Variants of a helical minibinder against the CED-3 CARD domain

An isoleucine sits among acidic and small nonpolar residues on the helical surface of the target, the CARD domain of cell death protein 3 (CED-3) from Caenorhabditis remanei. The design paired with this domain is an 87-residue minibinder. Nothing here is measured by experiment: all structures and binding effects are computed.

Target sequence: MRQDRRNLLERNILVFSNKLQSEQILEVLIAKQILNADNGDVINSCRTERDKRKEIVKAVQRRGDVAFDAFYDALRDTGHHELAAVLEPL

Starting binder sequence: SLSLAKLKVIKAKADIQIQPYNNKLDILTDIKKELLKLDQGDKEVQALIAIINNAKQSTHIQAYKVLKPWFKVVEMMKKARVAIDNQ

Computed backbone of the complex, before any changes:
Amino acid sequence: MRQDRRNLLERNILVFSNKLQSEQILEVLIAKQILNADNGDVINSCRTERDKRKEIVKAVQRRGDVAFDAFYDALRDTGHHELAAVLEPL
Amino acid sequence: SLSLAKLKVIKAKADIQIQPYNNKLDILTDIKKELLKLDQGDKEVQALIAIINNAKQSTHIQAYKVLKPWFKVVEMMKKARVAIDNQ
Repeated sequence: MRQDRRNLLERNILVFSNKLQSEQILEVLIAKQILNADNGDVINSCRTERDKRKEIVKAVQRRGDVAFDAFYDALRDTGHHELAAVLEPL
Repeated sequence: SLSLAKLKVIKAKADIQIQPYNNKLDILTDIKKELLKLDQGDKEVQALIAIINNAKQSTHIQAYKVLKPWFKVVEMMKKARVAIDNQ
């Protein structure tokens, strides 16, 4: 993943951990095969929604630019427009 | 006008449509948990886990197809509310 994109995710991880609708986004990322069912099981094993949200962002960070593009599209498709705006260039 | 009550009804309808897929995922997850207690070096155990993972992946894909139109309905209703508020 491009370093500027990785940095965007890292700098904004607290915003994602507070606002991300984890179930919606996780379902989209699995359906688009960015994450597999095992990745979903690990994320759903988190005890708190805040940890689930963080793990989703970290899972995207560990993957390539295709994962970033899919995450951005998923945010827009699920109505997370404020979060999508955080990932847009200035 | 869009209200919190109308949004709750829309969510409840979506939840009803998605519930069979979530139930299937719960069953498959429980089966996987039992398989994970077995010898992971056993090739038959690994083959069964792969079948379960594939079934879970397929179920997630179908669940998303059902859920996607509801995301659009909610988004459209939110946009209509903003437009009304700006009049």

Each step changes the parent, meaning the best binder so far, and is compared with it. The first parent is the starting binder, which the model cannot place reliably on the target.

Step 1 is Q57→F, in binder helix 2. For this change, the model expects binding to fall. An aromatic ring replaces a polar amide, but neither version docks convincingly, so no contact explains the drop.

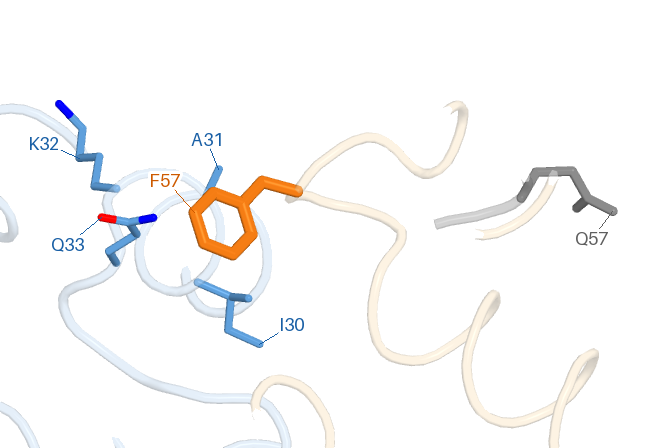
Q57→F near target I30, A31, K32 and Q33, with the parent overlaid on the new pose, the old side chain gray, the new one orange and target residues blue. In every panel, a dashed line is a polar contact in that particular model; the discussion ignores those that don't recur across predictions.

Step 2 is F71→N, further along helix 2. This form of the binder is predicted to grip the target about as tightly as the parent. Its placement stays uncertain with or without the ring, and F71 is retained.

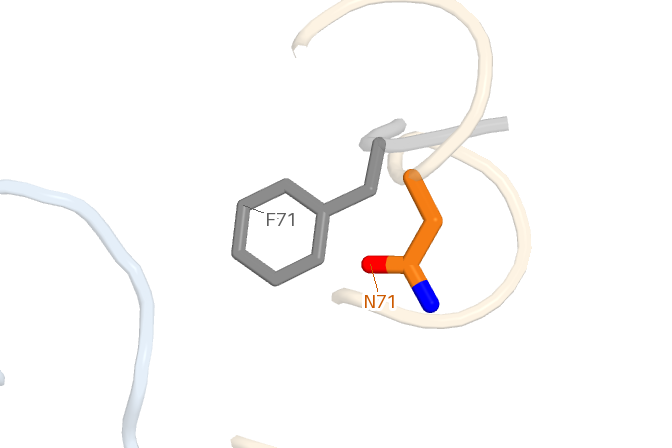
F71→N, with the parent overlaid on the new pose and no target residue in range.

Step 3 is Q17→V, in helix 1. The variant shows poorer predicted binding. Valine generally suits helices less well than glutamine, which may matter, but there is no dependable interface to inspect.

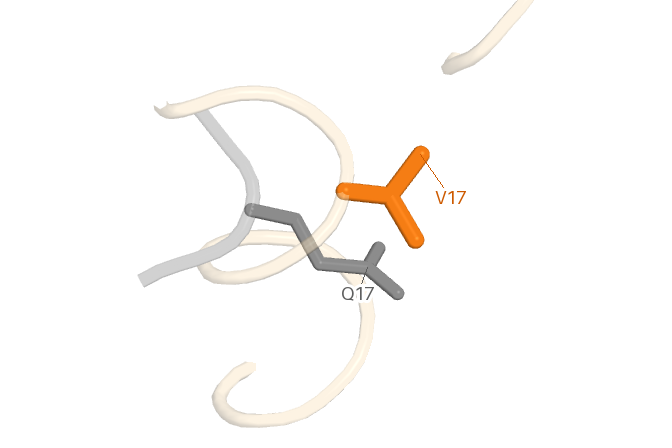
Q17→V, with no target residue near enough to draw.

Step 4 is K56→I, in helix 2, and the model expects binding to weaken. A flexible, positive side chain becomes a branched hydrocarbon. With the pose unresolved, the loss cannot be tied to a target partner.

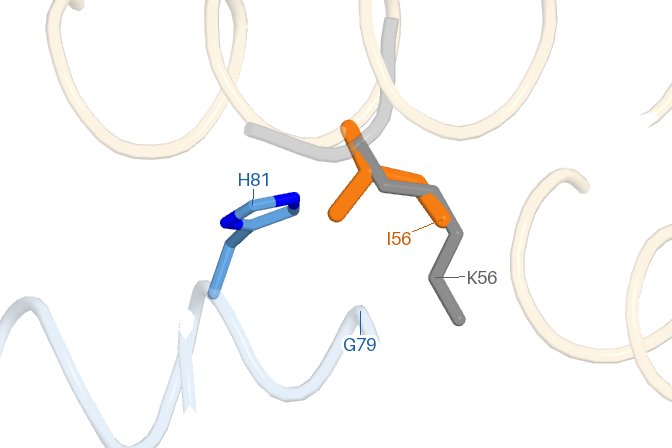
K56→I near target G79 and H81, with the parent overlaid on the new pose.

Step 5 is Q57→E. This form holds the target less tightly in the model. The side chain keeps its length and gains a negative charge, but the complex is again too uncertain to supply a reason.

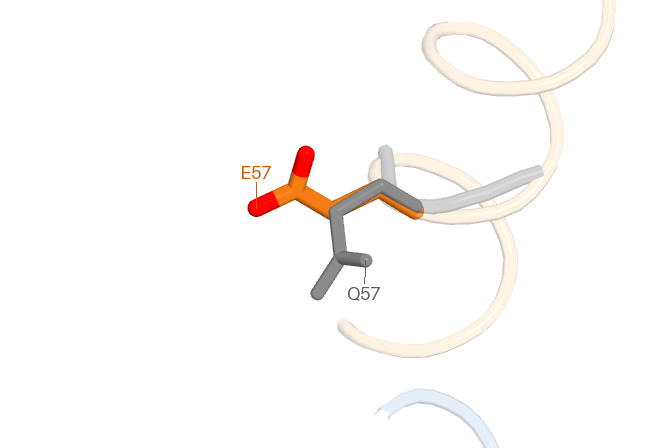
Q57→E, with the parent superimposed on the new pose and no target residue nearby.

Step 6 combines N53→R, A63→N and Y64→H in helix 2. The variant shows poorer computed binding. It has no settled pose, and the three effects cannot be separated. The starting binder is still the parent.

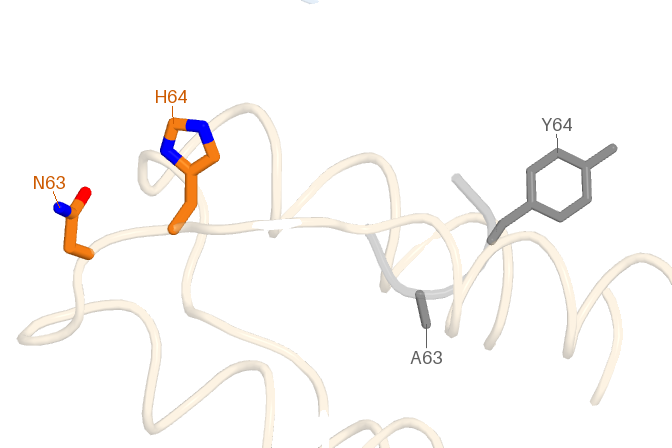
Y64→H and A63→N, with the parent overlaid on the new pose and no target residue in range.

Step 7 combines I51→Q, H60→Y and A63→K in helix 2. For these changes, the model expects binding to rise sharply. The binder now adopts a well-defined pose. Its Y60 rests against target E27 and I30, and its K63 forms a salt bridge with the same E27, while Q51 makes no lasting contact.

The chemistry is plausible: tyrosine offers a broader ring than histidine to the isoleucine and the glutamate's carbon stem, and lysine supplies reach and charge that alanine lacks. The changes arrive together, however, so none earns sole credit. All three are carried forward.

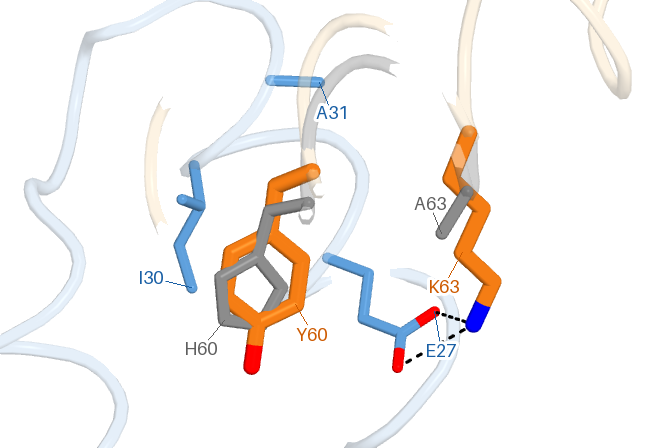
H60→Y and A63→K with target E27, I30 and A31.

Step 8 combines A14→L, D26→K and I27→A in helix 1. This form is predicted to grip the target slightly more tightly. None of these positions contacts the target steadily, before or after. Elsewhere, binder F71 gains packing against target D77, and binder E75 against target H81, suggesting a small indirect shift of helix 2. The variant becomes the parent.

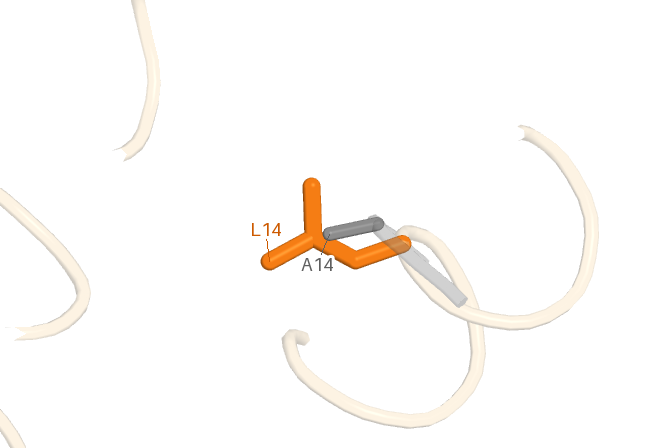
A14→L, with no target residue near enough to draw.

Step 9 is D85→A, near the end of helix 2. The variant shows better predicted binding. Neither side chain engages the target, and the two packing contacts gained in step 8 disappear, so the contacts do not explain the gain. Alanine's preference for helices is one possible cause. A85 is kept.

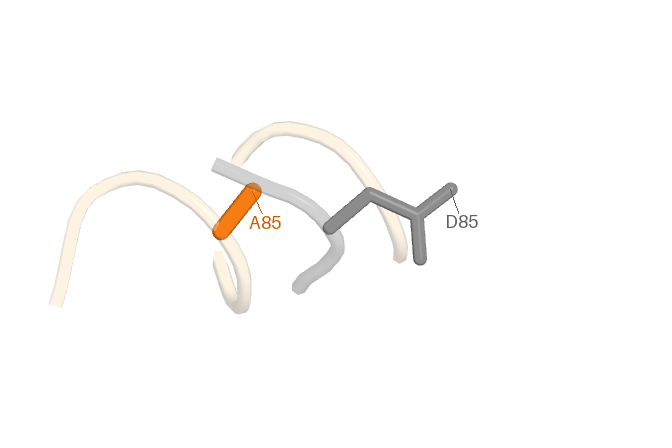
D85→A, with the parent overlaid on the new pose and no target residue nearby.

Step 10 repeats F71→N on the present parent. The model expects binding to fall. Binder F71 lies against target Q24, V28 and T78. Asparagine still touches T78 and hydrogen-bonds to Q24, but leaves V28. Binder K63 also gains packing against target E27. The new contacts apparently do not repay the loss of a ring covering nonpolar surface. The same change looks neutral in step 2, perhaps because that parent has no defined interface to damage.

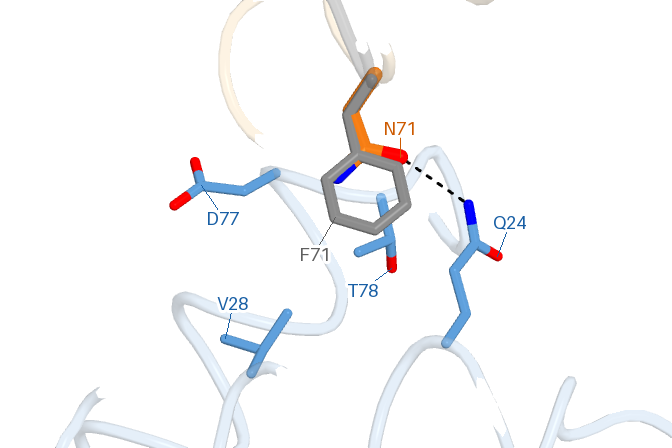
F71→N with target Q24, V28, D77 and T78.

Step 11 combines I52→V, N53→K and F71→W in helix 2. This form grips the target less tightly in the model. Position 52 stays out of contact. Binder N53 only grazes target A37, D38 and D41, whereas K53 lies against N36 and D38 and forms a salt bridge with D38. W71 keeps target V28 and T78 but loses Q24.

Binder K56 and K63 gain packing against target A37 and E27, respectively, while binder Q57 loses target N36 and binder I61 loses target Q33. The bulkier ring may unseat the helix a little, though its effect is not isolated.

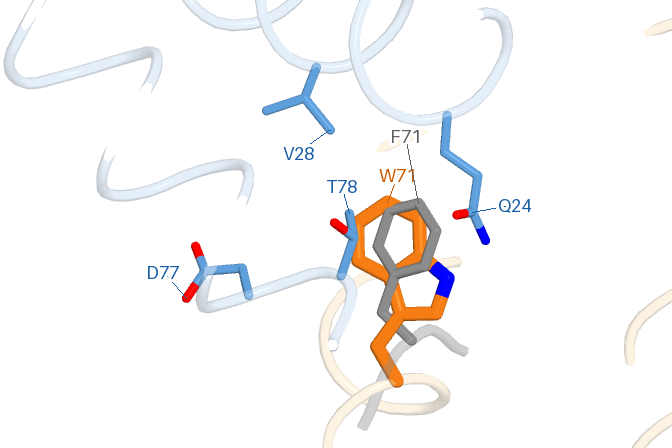
F71→W with target Q24, V28, D77 and T78.

Step 12 combines K6→E in helix 1 with N53→K and Q57→L. The variant shows poorer predicted binding. Position 6 has no steady partner, and K53 again pairs with target D38. In the parent, Q57 hydrogen-bonds to the backbone of target I30 and A37 and leans on N36. Leucine cannot make those bonds and touches target Q33 instead, a contact that binder I61 loses. K56 and K63 gain the same packing as in step 11. The missing backbone bonds are a likely contributor to the drop.

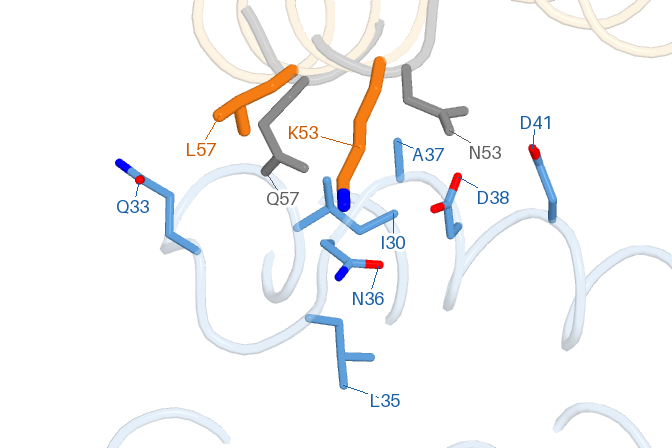
Q57→L and N53→K with target residues including I30, Q33, N36, A37 and D38.

Step 13 combines N53→D, N54→D and S58→E in helix 2. The model expects binding to hold roughly level. Positions 54 and 58 stay clear of the target, while D53 brings negative charge close to target D38 and D41. Any repulsion may be offset by a new hydrogen bond from binder Q57 to the backbone of target L35, and by binder E75 settling against target H81. The changes are not kept.

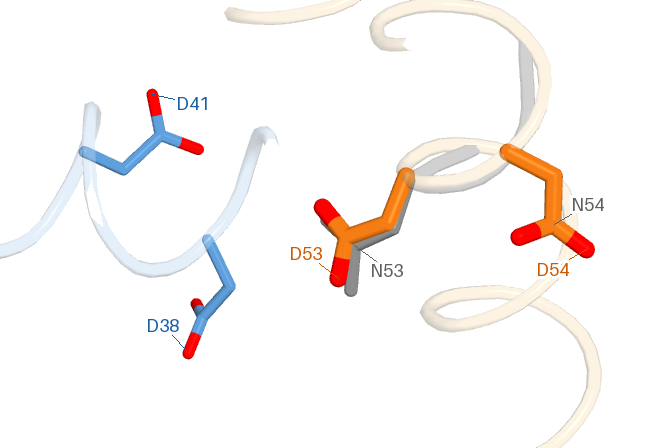
N53→D and N54→D with target D38 and D41.

Step 14 combines K56→N, Y60→V and F71→T. This form is predicted to grip the target far less tightly. In the parent, K56 forms a salt bridge with target D41, Y60 covers target E27, I30 and A37, and F71 covers the patch around target V28. With the charge and both rings removed, the model no longer finds a reliable pose. The shorter side chains probably cannot reach these partners, though each one's share of the loss is unknown.

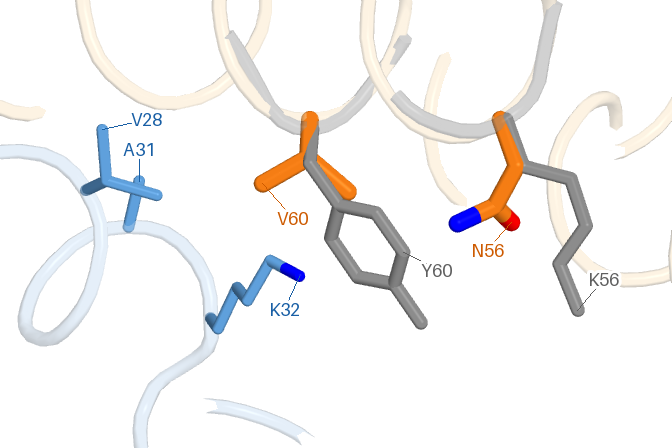
Y60→V and K56→N with target V28, A31 and K32, the parent overlaid on the new pose.

Step 15 is Q57→N. The variant shows much poorer computed binding. The amide is retained on a side chain one carbon shorter. It still bonds to the backbone of target A37, but loses the I30 bond and the packing against N36. Binder F71 trades target Q24 for D77, binder N53 gains a hydrogen bond to target D38, and binder K56 meets target A37. Since this is a single change, reach at position 57 appears to matter greatly.

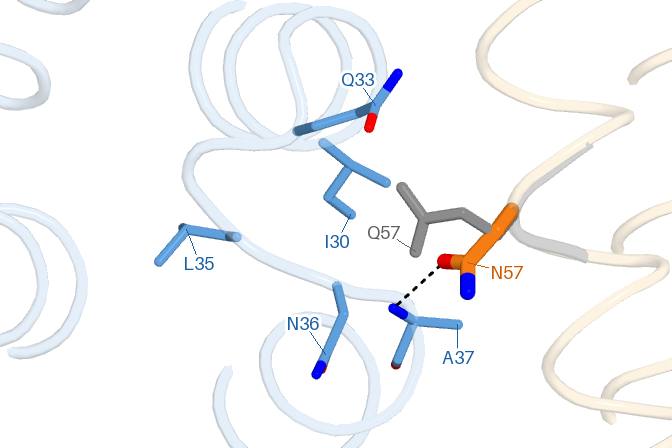
Q57→N with target I30, Q33, L35, N36 and A37.

Step 16 combines T29→K in helix 1 with Q57→S and Y60→V. The model expects binding to fall steeply. The parent's T29 only brushes target D41, while Q57 and Y60 both engage target I30 and A37. The variant has no trustworthy placement. Shortening both central side chains is the likeliest cause, although a contribution from K29 cannot be excluded.

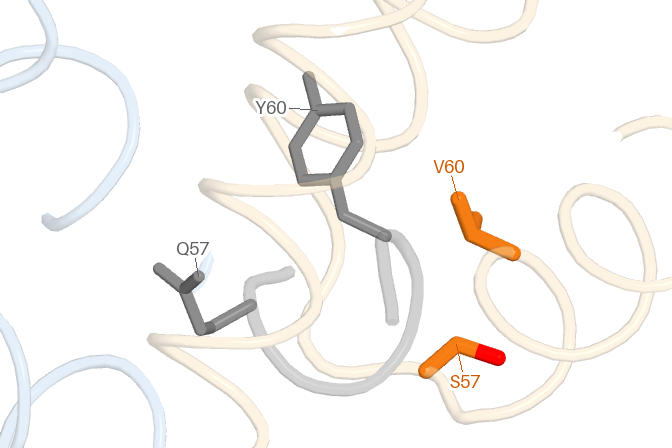
Q57→S and Y60→V, with the parent overlaid on the new pose and no target residue in range.

Step 17 combines L38→K in the binder's loop with N53→K and W70→Y in helix 2. This form is predicted to grip the target about as tightly as the parent. Binder position 38 stays out of contact, and Y70 gives up the tryptophan's faint touch on target Q24. K53 again forms its salt bridge with target D38, and K63 gains packing against target E27. The extra ion pair brings no evident benefit, possibly because water competes for both charges. The parent is retained.

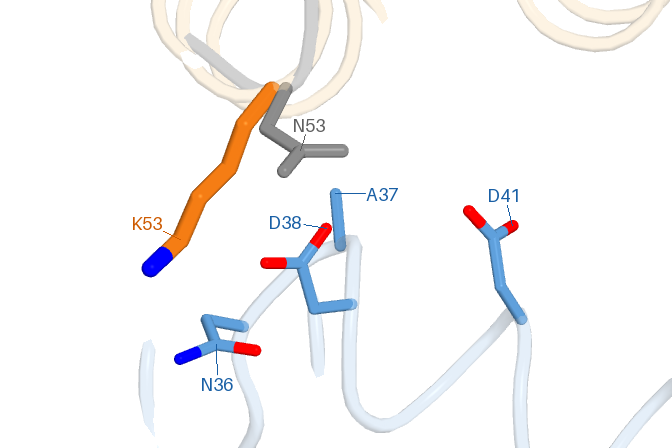
N53→K with target N36, A37, D38 and D41.

Step 18 repeats Q57→E on the present parent. The variant shows essentially unchanged predicted binding. Glutamate loses the bond to target I30 but keeps the A37 backbone bond and the N36 packing. Binder N53 gains packing against target A37 and a hydrogen bond to D38, and binder Y64 bonds to target D77.

Asparagine also loses the I30 bond yet fares much worse, which suggests that length and the N36 contact matter more than that bond alone. The tolerance depends on context, since the same change is unfavorable in step 5. Q57 stays.

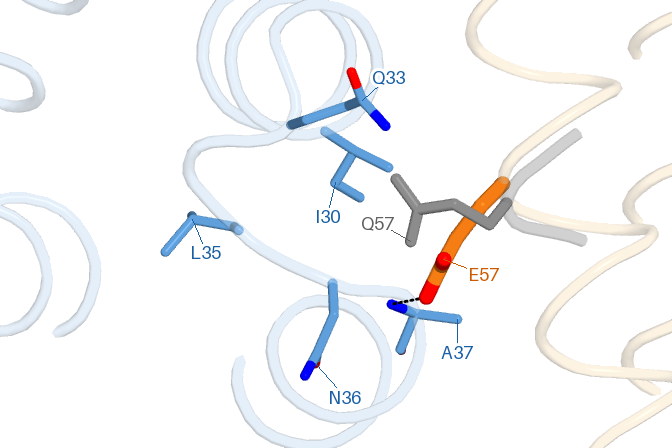
Q57→E with target I30, Q33, L35, N36 and A37.

Step 19 combines T29→Y, K56→H and F71→L. The model expects binding to drop sharply. The parent's contacts with target D41, Q24, V28 and T78 give way to an unresolved pose. Mostly neutral histidine is probably a poor substitute for lysine beside D41, leucine offers less surface than phenylalanine, and tyrosine may crowd the interface edge. These possibilities cannot be told apart here.

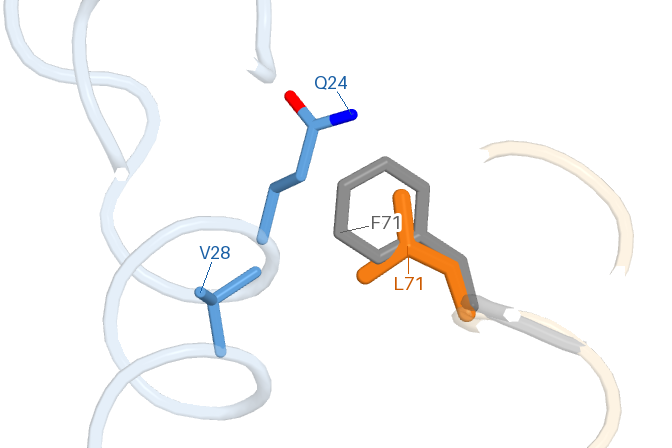
F71→L with target Q24 and V28, the parent overlaid on the new pose.

The best design overall is the variant from step 9, predicted to bind far better than the start. It carries A14→L, D26→K, I27→A, I51→Q, H60→Y, A63→K and D85→A.

Final binder sequence: SLSLAKLKVIKAKLDIQIQPYNNKLKALTDIKKELLKLDQGDKEVQALIAQINNAKQSTYIQKYKVLKPWFKVVEMMKKARVAIANQ

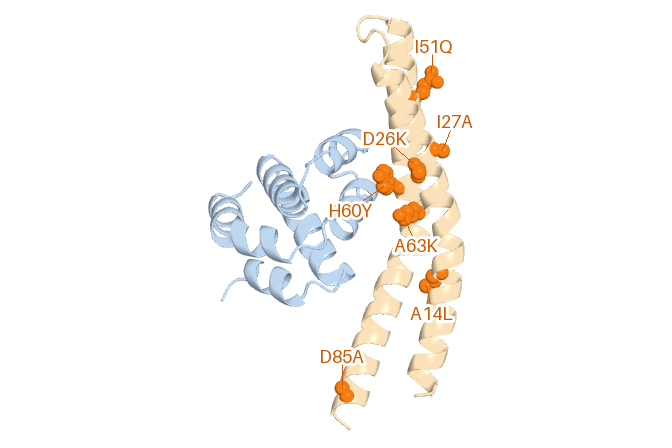
The whole final complex, with the target pale blue, the binder pale orange and side chains that differ from the start as orange spheres.

The predictions favor a binder that presents one helical face with aromatic rings, a long polar side chain and well-placed positive charges. At the center, binder Q57 hydrogen-bonds to the backbone of target I30 and A37 and rests on N36, while binder Y60 covers target E27, I30 and A37. Binder F71 supplies a ring for target Q24, V28 and T78. Between them, binder I61 meets target A31 and Q33, and binder Y64 meets target V28, A31 and K32, though neither is tested alone.

Around this core, the model favors lysines facing the target's acids: binder K63 with E27, binder K56 with D41, and binder K32, from helix 1, with D38 and D41. Binder E75 adds a hydrogen bond to target H81. The individual worth of these pairs is not isolated.

The predictions argue against a short or nonpolar residue at binder position 57, a small polar one at 71, and combinations that strip away the Y60 ring or the K56 charge. They give no support for enlarging F71 to tryptophan or for adding a salt bridge from position 53.